Reshaping a nanobody against a Se/S carrier protein-like domain

Target, a bacterial putative Se/S carrier protein-like domain-containing protein: MPSPFLHEPTCVVILFSIHFVLKAEKLLKKESITHDVIPVPREISSDCGMAVEFLCRDQERVMDLLRSASIHIAGLYRRKGEGGFCLLSISA

Starting nanobody: EVQLVESGGGLVQAGGSLGLSCSASGLTFSISLMGWYRQAPGKQREFVARIDGDGDAYYADTVKGRFTISRDNAKNTVYLQMNSLKPEDTAVYYCSSTDLRLRQYWGQGTLVTVSS

Backbone model:
């Protein structure tokens, strides 16, 4: 599948359930924010699950939308090349 | 095993400055989210500052402009420079580390007392 992110840095947010992932997806679609729903990377969790990937430059918009909708995050990560991640934020 | 060891606490006059450090071992420091929290007597532990592996920092409103968090990945050490100290900054300061799996680790704490 071609990447919707071109060559820009991406961020991954982990949510507490598939229900919240689908809710987040609807919000991001409504706001025309480029995103993808992906399996949770193995570097982050050994459990099965889905996560939301988006452009890091949209980080503040995305976090504001999730907060406004009362969607709590488990963690926010920046994807680094070759399967690496950096943890940026956790739930307040 | 993960170990976080704070140092640099002490007694300082209001308006003064103090630098804290936290040495980390047993973790992949460069990708961990590092932070400082504090707990005053009779209060809940509260967030002070955090710094991610890329060096981007975030602060509680009560300390913005006065405190600076930084990290040295070569030394596995995170720092908190505290300027313009006030008596309400008196607390035990704790170093914190959060890994990619969201496991959180704590140091023993170092006491900072700010006298008027």
């Amino acid at each position: 599948m071609p990447s919707p992110f071109l060559h820009e840095p991406t961020c991954v947010v982990i949510l507490f359930s598939i229900h919240f992932v689908l809710k987040a997806e609807k919000l991001l679609k409504k706001e025309s924010i480029t995103h993808d729903v992906i399996p949770v990377p193995r570097e982050i969790s050994s459990d099965c699950g889905m996560a939301v990937e988006f452009l890091c430059r949209d980080q503040e918009r995305v976090m504001d939308l999730l907060r406004s909708a009362s969607i709590h995050i488990a963690g926010l990560y920046r994807r680094k090349g070759e399967g690496g991640f950096c943890l940026l934020s956790i739930s307040a | 095993e993960v170990q976080l060891v704070e140092s640099g606490g002490g007694l300082v006059q209001a308006g003064g400055s103090l630098g804290l450090s936290c040495s980390a071992s047993g973790l992949t420091f460069s990708i961990s989210l590092m932070g400082w929290y504090r707990q005053a007597p009779g209060k809940q532990r509260e967030f002070v500052a955090r710094i991610d592996g890329d060096g981007d920092a975030y602060y509680a409103d009560t300390v913005k402009g006065r405190f600076t968090i930084s990290r040295d990945n070569a030394k596995n050490t995170v720092y908190l420079q505290m300027n313009s100290l006030k008596p309400e900054d008196t607390a035990v300061y704790y170093c914190s580390s959060t890994d990619l799996r969201l496991r959180q680790y704590w140091g023993q704490g170092t006491l900072v007392t700010v006298s008027s």

The site lies on the target's strands around Tyr77 and Phe85 to Ser89, together with the loop around Ile44. It offers hydrophobic side chains, exposed backbone and the positive charges of Arg78 and Lys80. All structures and binding outcomes here come from a predictive model; none is measured. Numbering runs sequentially along each chain, without an antibody scheme. Each variant is built on and compared with the current lead, initially the starting nanobody.

What does G53A/L100R/L102F do? The binder's Gly53, in CDR2, grazes target Cys86. In CDR3, Leu100 hydrogen-bonds through its backbone to target Tyr77 and rests against Tyr77, Phe85 and Leu87, while Leu102 meets Ala74, Gly75 and Leu87.

Prediction: The variant comes out far behind, with no reliable binding pose. Charge and extra bulk may suit this hydrophobic patch poorly, but the replacements cannot be judged separately.

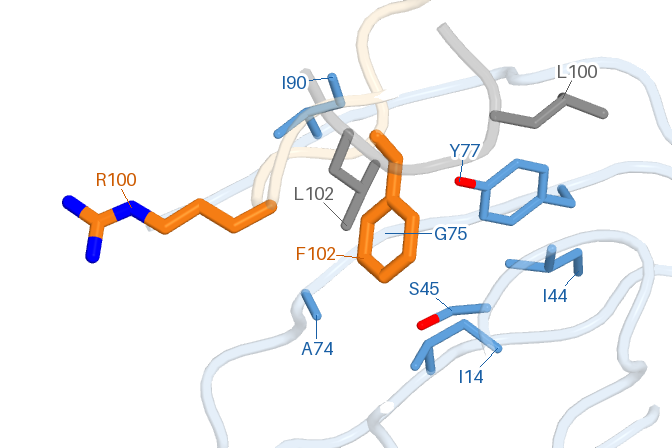
L102F and L100R near target Ile44, Ala74 and Tyr77, with old side chains gray, new ones orange and target residues blue. Here and below, any dashes link polar atoms that lie close in one sampled model; the description keeps to bonds found in a majority of the models.

How does L33F/D52T/D54V fare? Leu33, in CDR1, lies against target Leu87, Leu88 and Ser89. In CDR2, Asp52 touches Leu88, and Asp54 forms salt bridges with Arg78 and Lys80.

Prediction: The effect is strongly negative, and the model cannot place the binder with confidence. Crowding by the ring at 33 is one possible cause.

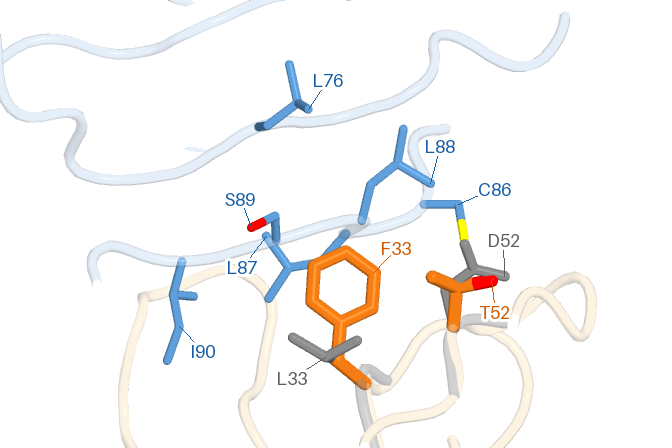
L33F and D52T, overlaid on the current lead's pose, beside target Leu87 to Ser89.

What about R50Y/D52I? Arg50, in CDR2, hydrogen-bonds to target Ser89, next to Asp52's contact with Leu88.

Prediction: This pair ranks far lower, without a dependable pose. Both positions become more hydrophobic, which may be a poor match for the strand's polar groups.

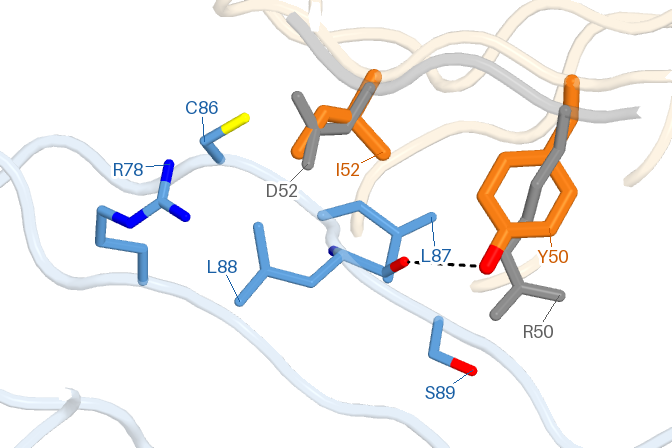
D52I and R50Y near target Leu88 and Ser89.

And I31W/T98I? Ile31, in CDR1, only brushes target Phe85, Cys86 and Leu87, while Thr98, in CDR3, sits against Leu87.

Prediction: The combination is severely damaging, and no credible complex emerges. A light contact need not mean spare room, and tryptophan may be too large.

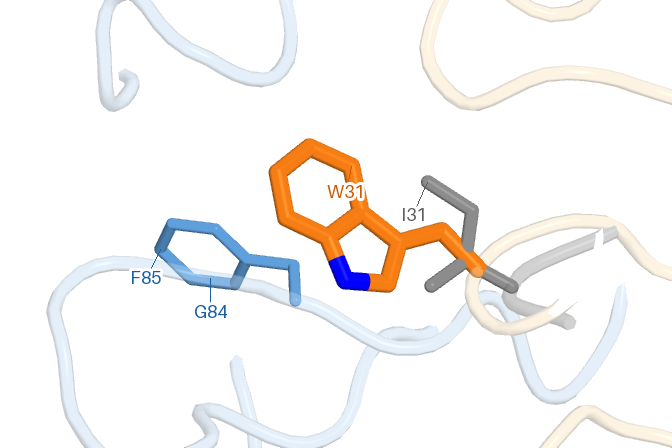
I31W near target Gly84 and Phe85.

What happens with G53K/L100R? Positive charges replace Gly53, at the edge of target Cys86, and Leu100, against Tyr77, Phe85 and Leu87.

Prediction: Binding diminishes sharply, and the pose is uncertain. Arg100 is common to this variant and the first, which casts suspicion on a charge in that patch, although position 53 changes both times too.

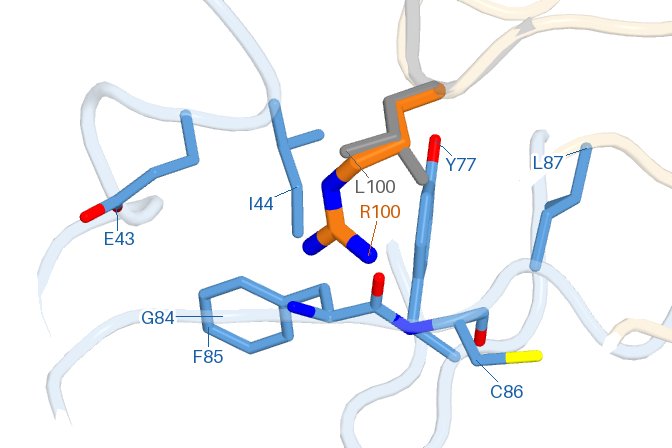
L100R, overlaid on the current lead's pose, near target Tyr77, Phe85 and Leu87.

Where does D52M/D54Y land? Larger, neutral residues replace Asp52, on target Leu88, and Asp54, paired with Arg78 and Lys80.

Prediction: It lands far behind, with no trustworthy pose. Lost salt bridges or a crowded position 52 could each be responsible.

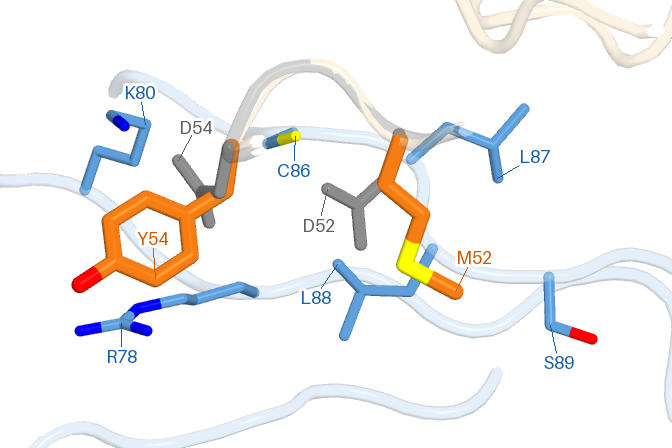
D54Y and D52M, overlaid on the current lead's pose, near target Arg78, Lys80 and Leu88.

What does D52S do alone? It swaps the carboxylate resting on target Leu88 for a small hydroxyl.

Prediction: The replacement is advantageous, and this variant becomes the current lead. Ser52 still touches Leu88, so the contacts alone do not explain the gain. A neutral group is probably cheaper than a charge to bury beside leucine.

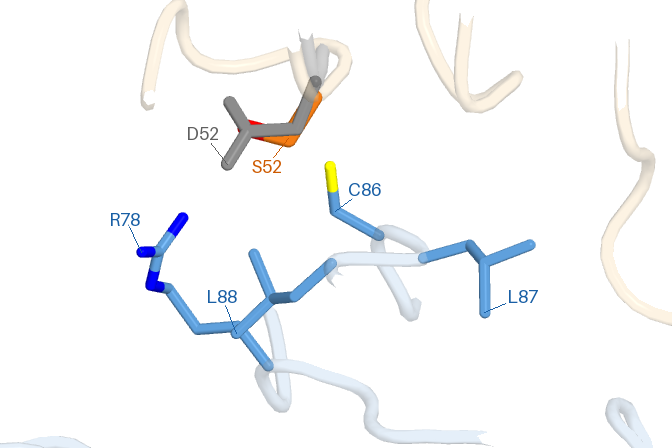
D52S beside target Leu87 and Leu88.

How about L33I/S52G/D56Y? Leu33 now spans target Leu87 to Ile90, Ser52 touches Leu88, and Asp56, in CDR2, has a salt bridge with Arg78.

Prediction: The variant ranks lower. Ile33 keeps the same partners, but Gly52 only skims the strand and Tyr56 finds no lasting contact. Arg50 loses target Ser89 and Asp54 loses Lys80. These losses apparently outweigh a new backbone hydrogen bond from Gly53 to Leu87 and new packing of Asp54 on Leu88.

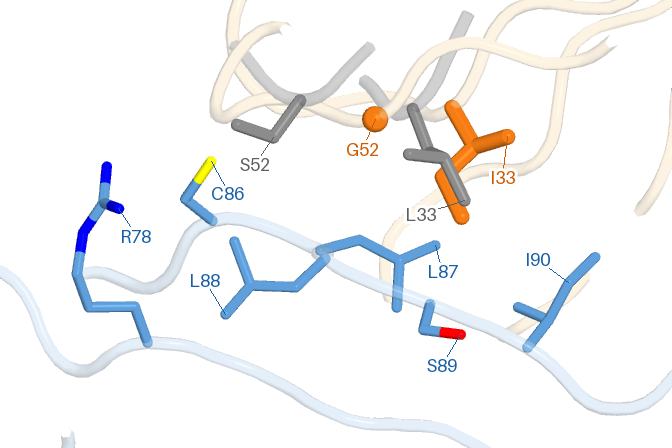
L33I and S52G along target Leu87 to Ile90.

What follows from R50L? In the current lead, Arg50 hydrogen-bonds to the target's Leu88 backbone and to Ser89, which it also lies against.

Prediction: The replacement is highly damaging and leaves the pose unresolved. Leucine's side chain cannot hydrogen-bond, so the result suggests that these polar links help anchor the binder.

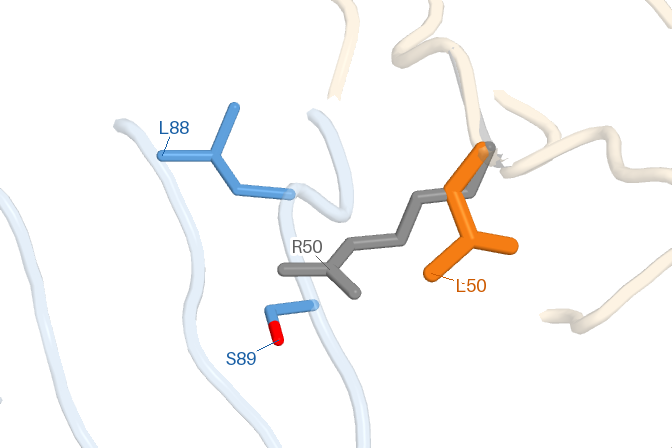
R50L, overlaid on the current lead's pose, near target Leu88 and Ser89.

What of I31F/L33W/T98L? All three side chains grow: Ile31 lightly touches target Phe85 to Leu87, Leu33 covers Leu87 to Ile90, and Thr98 meets Leu87 and Ile90.

Prediction: The variant comes out far behind, with no convincing placement. The added volume may keep the binder from closing onto the strand.

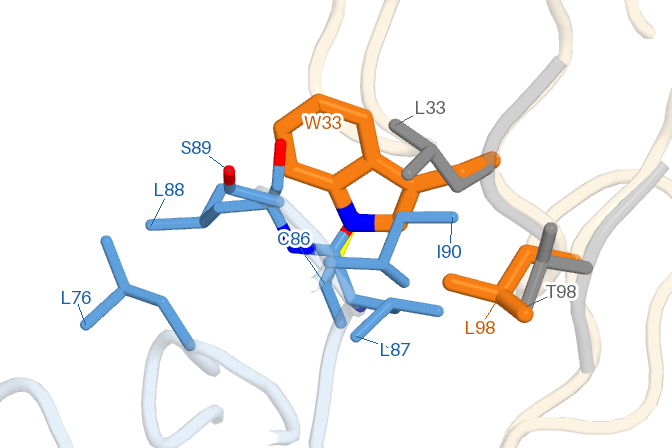
L33W and T98L, overlaid on the current lead's pose, near target Leu87 and Ile90.

How does S52H compare? A polar ring replaces the small serine against target Leu88.

Prediction: It ranks far lower, and the pose becomes unreliable. With only one change made, the likely reading is that space at 52 is tight.

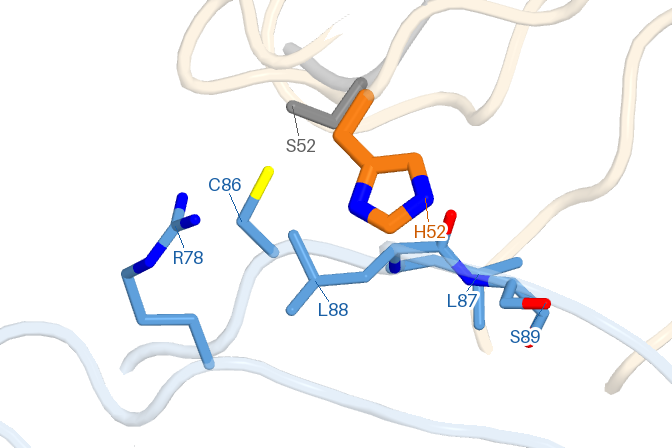
S52H, overlaid on the current lead's pose, beside target Leu88.

And S52E? The same contact with target Leu88 now receives a longer, negatively charged side chain.

Prediction: The effect is again strongly negative, with no settled pose. Glutamate restores the starting aspartate's charge and adds length, both plausibly unwelcome beside leucine.

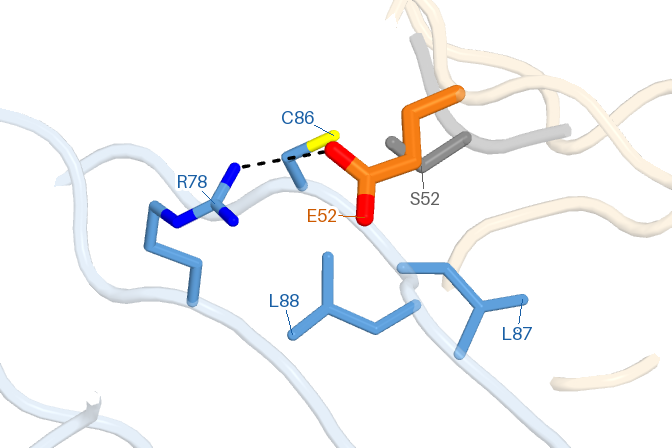
S52E near target Arg78 and Leu88.

What does D54Y do by itself? Asp54 holds salt bridges with target Arg78 and Lys80 and touches Cys86.

Prediction: It boosts binding and gives a new current lead. Tyr54 packs against target Arg78 and Cys86, and Ile31 gains packing on Cys86. The salt bridges go, as does Asp56's, along with the contacts of Leu33 with Leu88 and Leu102 with Gly75. Exposed ion pairs compete with water, so a ring lying along arginine may be worth more. The earlier D52M/D54Y result now points toward Met52.

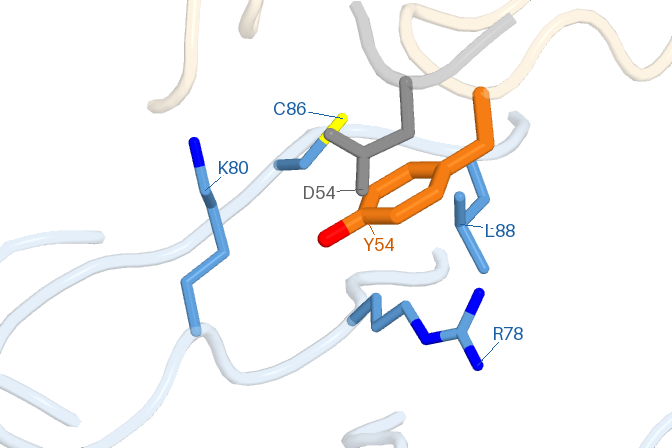
D54Y among target Arg78, Lys80 and Cys86.

What comes of I31V/L33Y/R101K? Ile31 rests on target Phe85 and Cys86 and shares a backbone hydrogen bond with Leu87. Leu33 meets Leu87, Ser89 and Ile90. Arg101, in CDR3, hydrogen-bonds to the backbone of Arg42 through Ile44 and leans on Ile44.

Prediction: The variant falls far behind, and no firm pose is found. Every variant with an aromatic residue at 33 has done so, though always with other replacements. Lysine may also be unable to reproduce arginine's spread of hydrogen bonds.

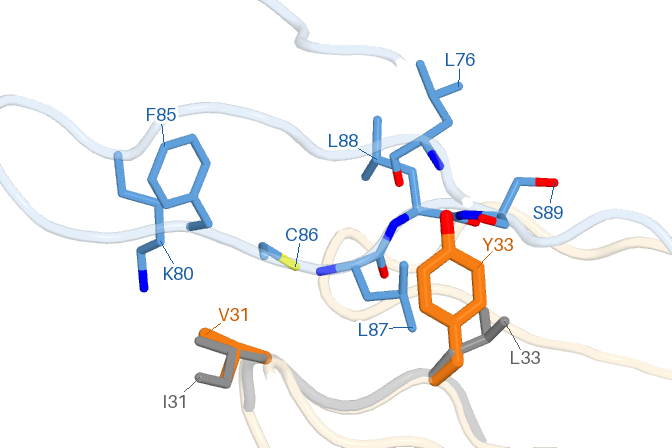
L33Y and I31V, overlaid on the current lead's pose, along target Phe85 to Ser89.

Where does S52N/T98I rank? Ser52 touches target Leu88, and Thr98 touches Leu87.

Prediction: It ranks higher and takes over as the current lead. Asn52 keeps the packing and adds a hydrogen bond to Leu88's backbone, while Ile98 offers Leu87 a fully hydrophobic partner. Either could supply the gain. Since Ile98 is acceptable here, Trp31 becomes the likelier problem in I31W/T98I.

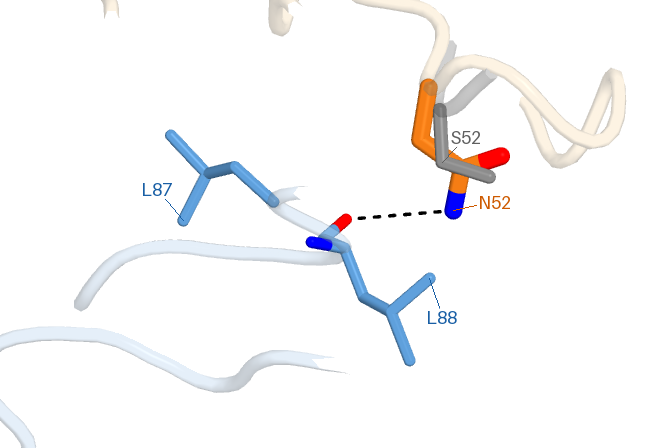
S52N beside target Leu87 and Leu88.

What is the effect of I31T/A57P/L100I? Ile31 lies on target Phe85 and Cys86, backbone-bonded to Leu87. Ala57, in CDR2, has no persistent target contact. Leu100 covers Tyr77 and Phe85 to Leu87, with its backbone bonded to Tyr77.

Prediction: The effect is positive, and all three carry forward into the current lead. Thr31 preserves its predecessor's contacts, and Pro57 stays off the target. Ile100 keeps the Tyr77 hydrogen bond but now packs on Glu43 and Tyr77. Arg50 gains a bond to the target's Ile90 backbone, while Arg101 loses its bond to Ile44. Proline may stiffen the binder, but no replacement can be credited individually.

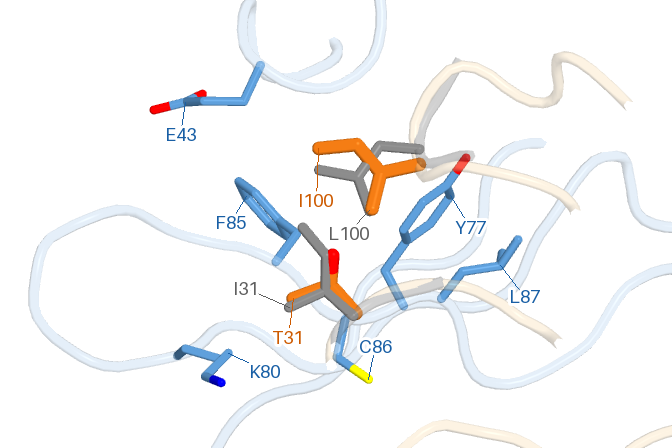
L100I and I31T near target Glu43, Tyr77, Phe85 and Cys86.

How does R50Y/Y54F do? Arg50 hydrogen-bonds to target Ser89 and the Ile90 backbone, and Tyr54 lies against Arg78, Cys86 and Leu88.

Prediction: The pair comes out behind. Phe54 retains the same partners. Tyr50 packs on Ser89 and Ile90 and keeps the backbone bond, but loses the hydrogen bond to Ser89. That loss is the likelier cause, although the missing hydroxyl at 54 may matter.

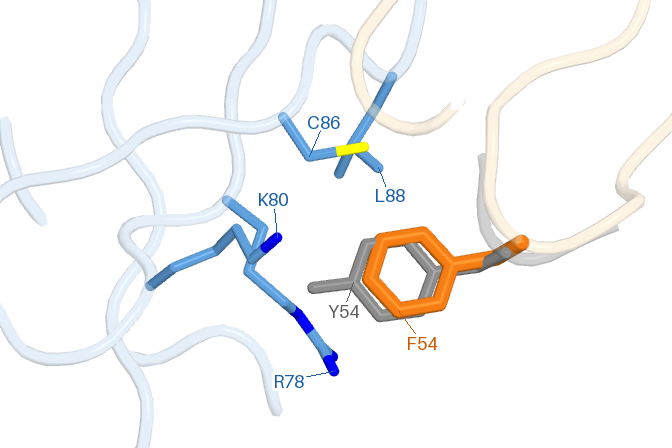
Y54F among target Arg78, Cys86 and Leu88.

What about R50G? It removes the side chain that bonds to target Ser89 and Ile90.

Prediction: Binding diminishes greatly. Gly50 makes no stable contact and the pose shifts, pulling Thr31 off target Phe85 and Ile100 off Glu43 and Tyr77. Arg50 therefore seems to hold even distant parts of the interface in register.

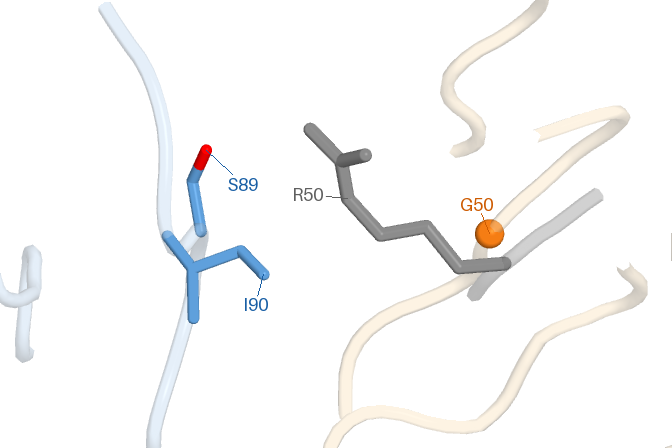
R50G near target Ser89 and Ile90.

The best design overall carries I31T/D52N/D54Y/A57P/T98I/L100I. It ranks far above the start in the prediction, with a confidently modelled interface.

Final nanobody: EVQLVESGGGLVQAGGSLGLSCSASGLTFSTSLMGWYRQAPGKQREFVARINGYGDPYYADTVKGRFTISRDNAKNTVYLQMNSLKPEDTAVYYCSSIDIRLRQYWGQGTLVTVSS

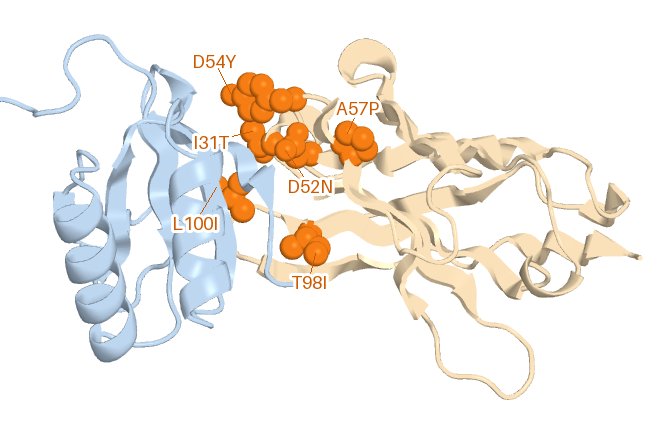
The final complex, with the target pale blue, the binder pale orange and side chains that differ from the start as orange spheres.

What, then, does this target want? The predictions favor a binder that follows the target's stretch from Phe85 to Ile90, combining hydrogen bonds with compact packing. Arginine at binder position 50 has the clearest support, bonding to Ser89 and the Ile90 backbone. Position 52 favors a small, neutral polar residue, serine or asparagine, against Leu88. Position 54 is a place for a ring, with tyrosine lying on Arg78, Cys86 and Leu88 in preference to aspartate's salt bridges.

Around target Leu87, the favored design keeps aliphatic side chains at 33, 98 and 102, while Thr31 supplies a backbone hydrogen bond. Ile100 packs on and bonds to Tyr77, and Arg101 reaches the backbone of the Arg42 to Glu43 loop, though neither position is tested alone.

The predictions argue against removing Arg50 or putting bulk or negative charge at 52. More tentatively, because these appear only in combinations, they also disfavor aromatic residues at 31 and 33 and arginine at 100.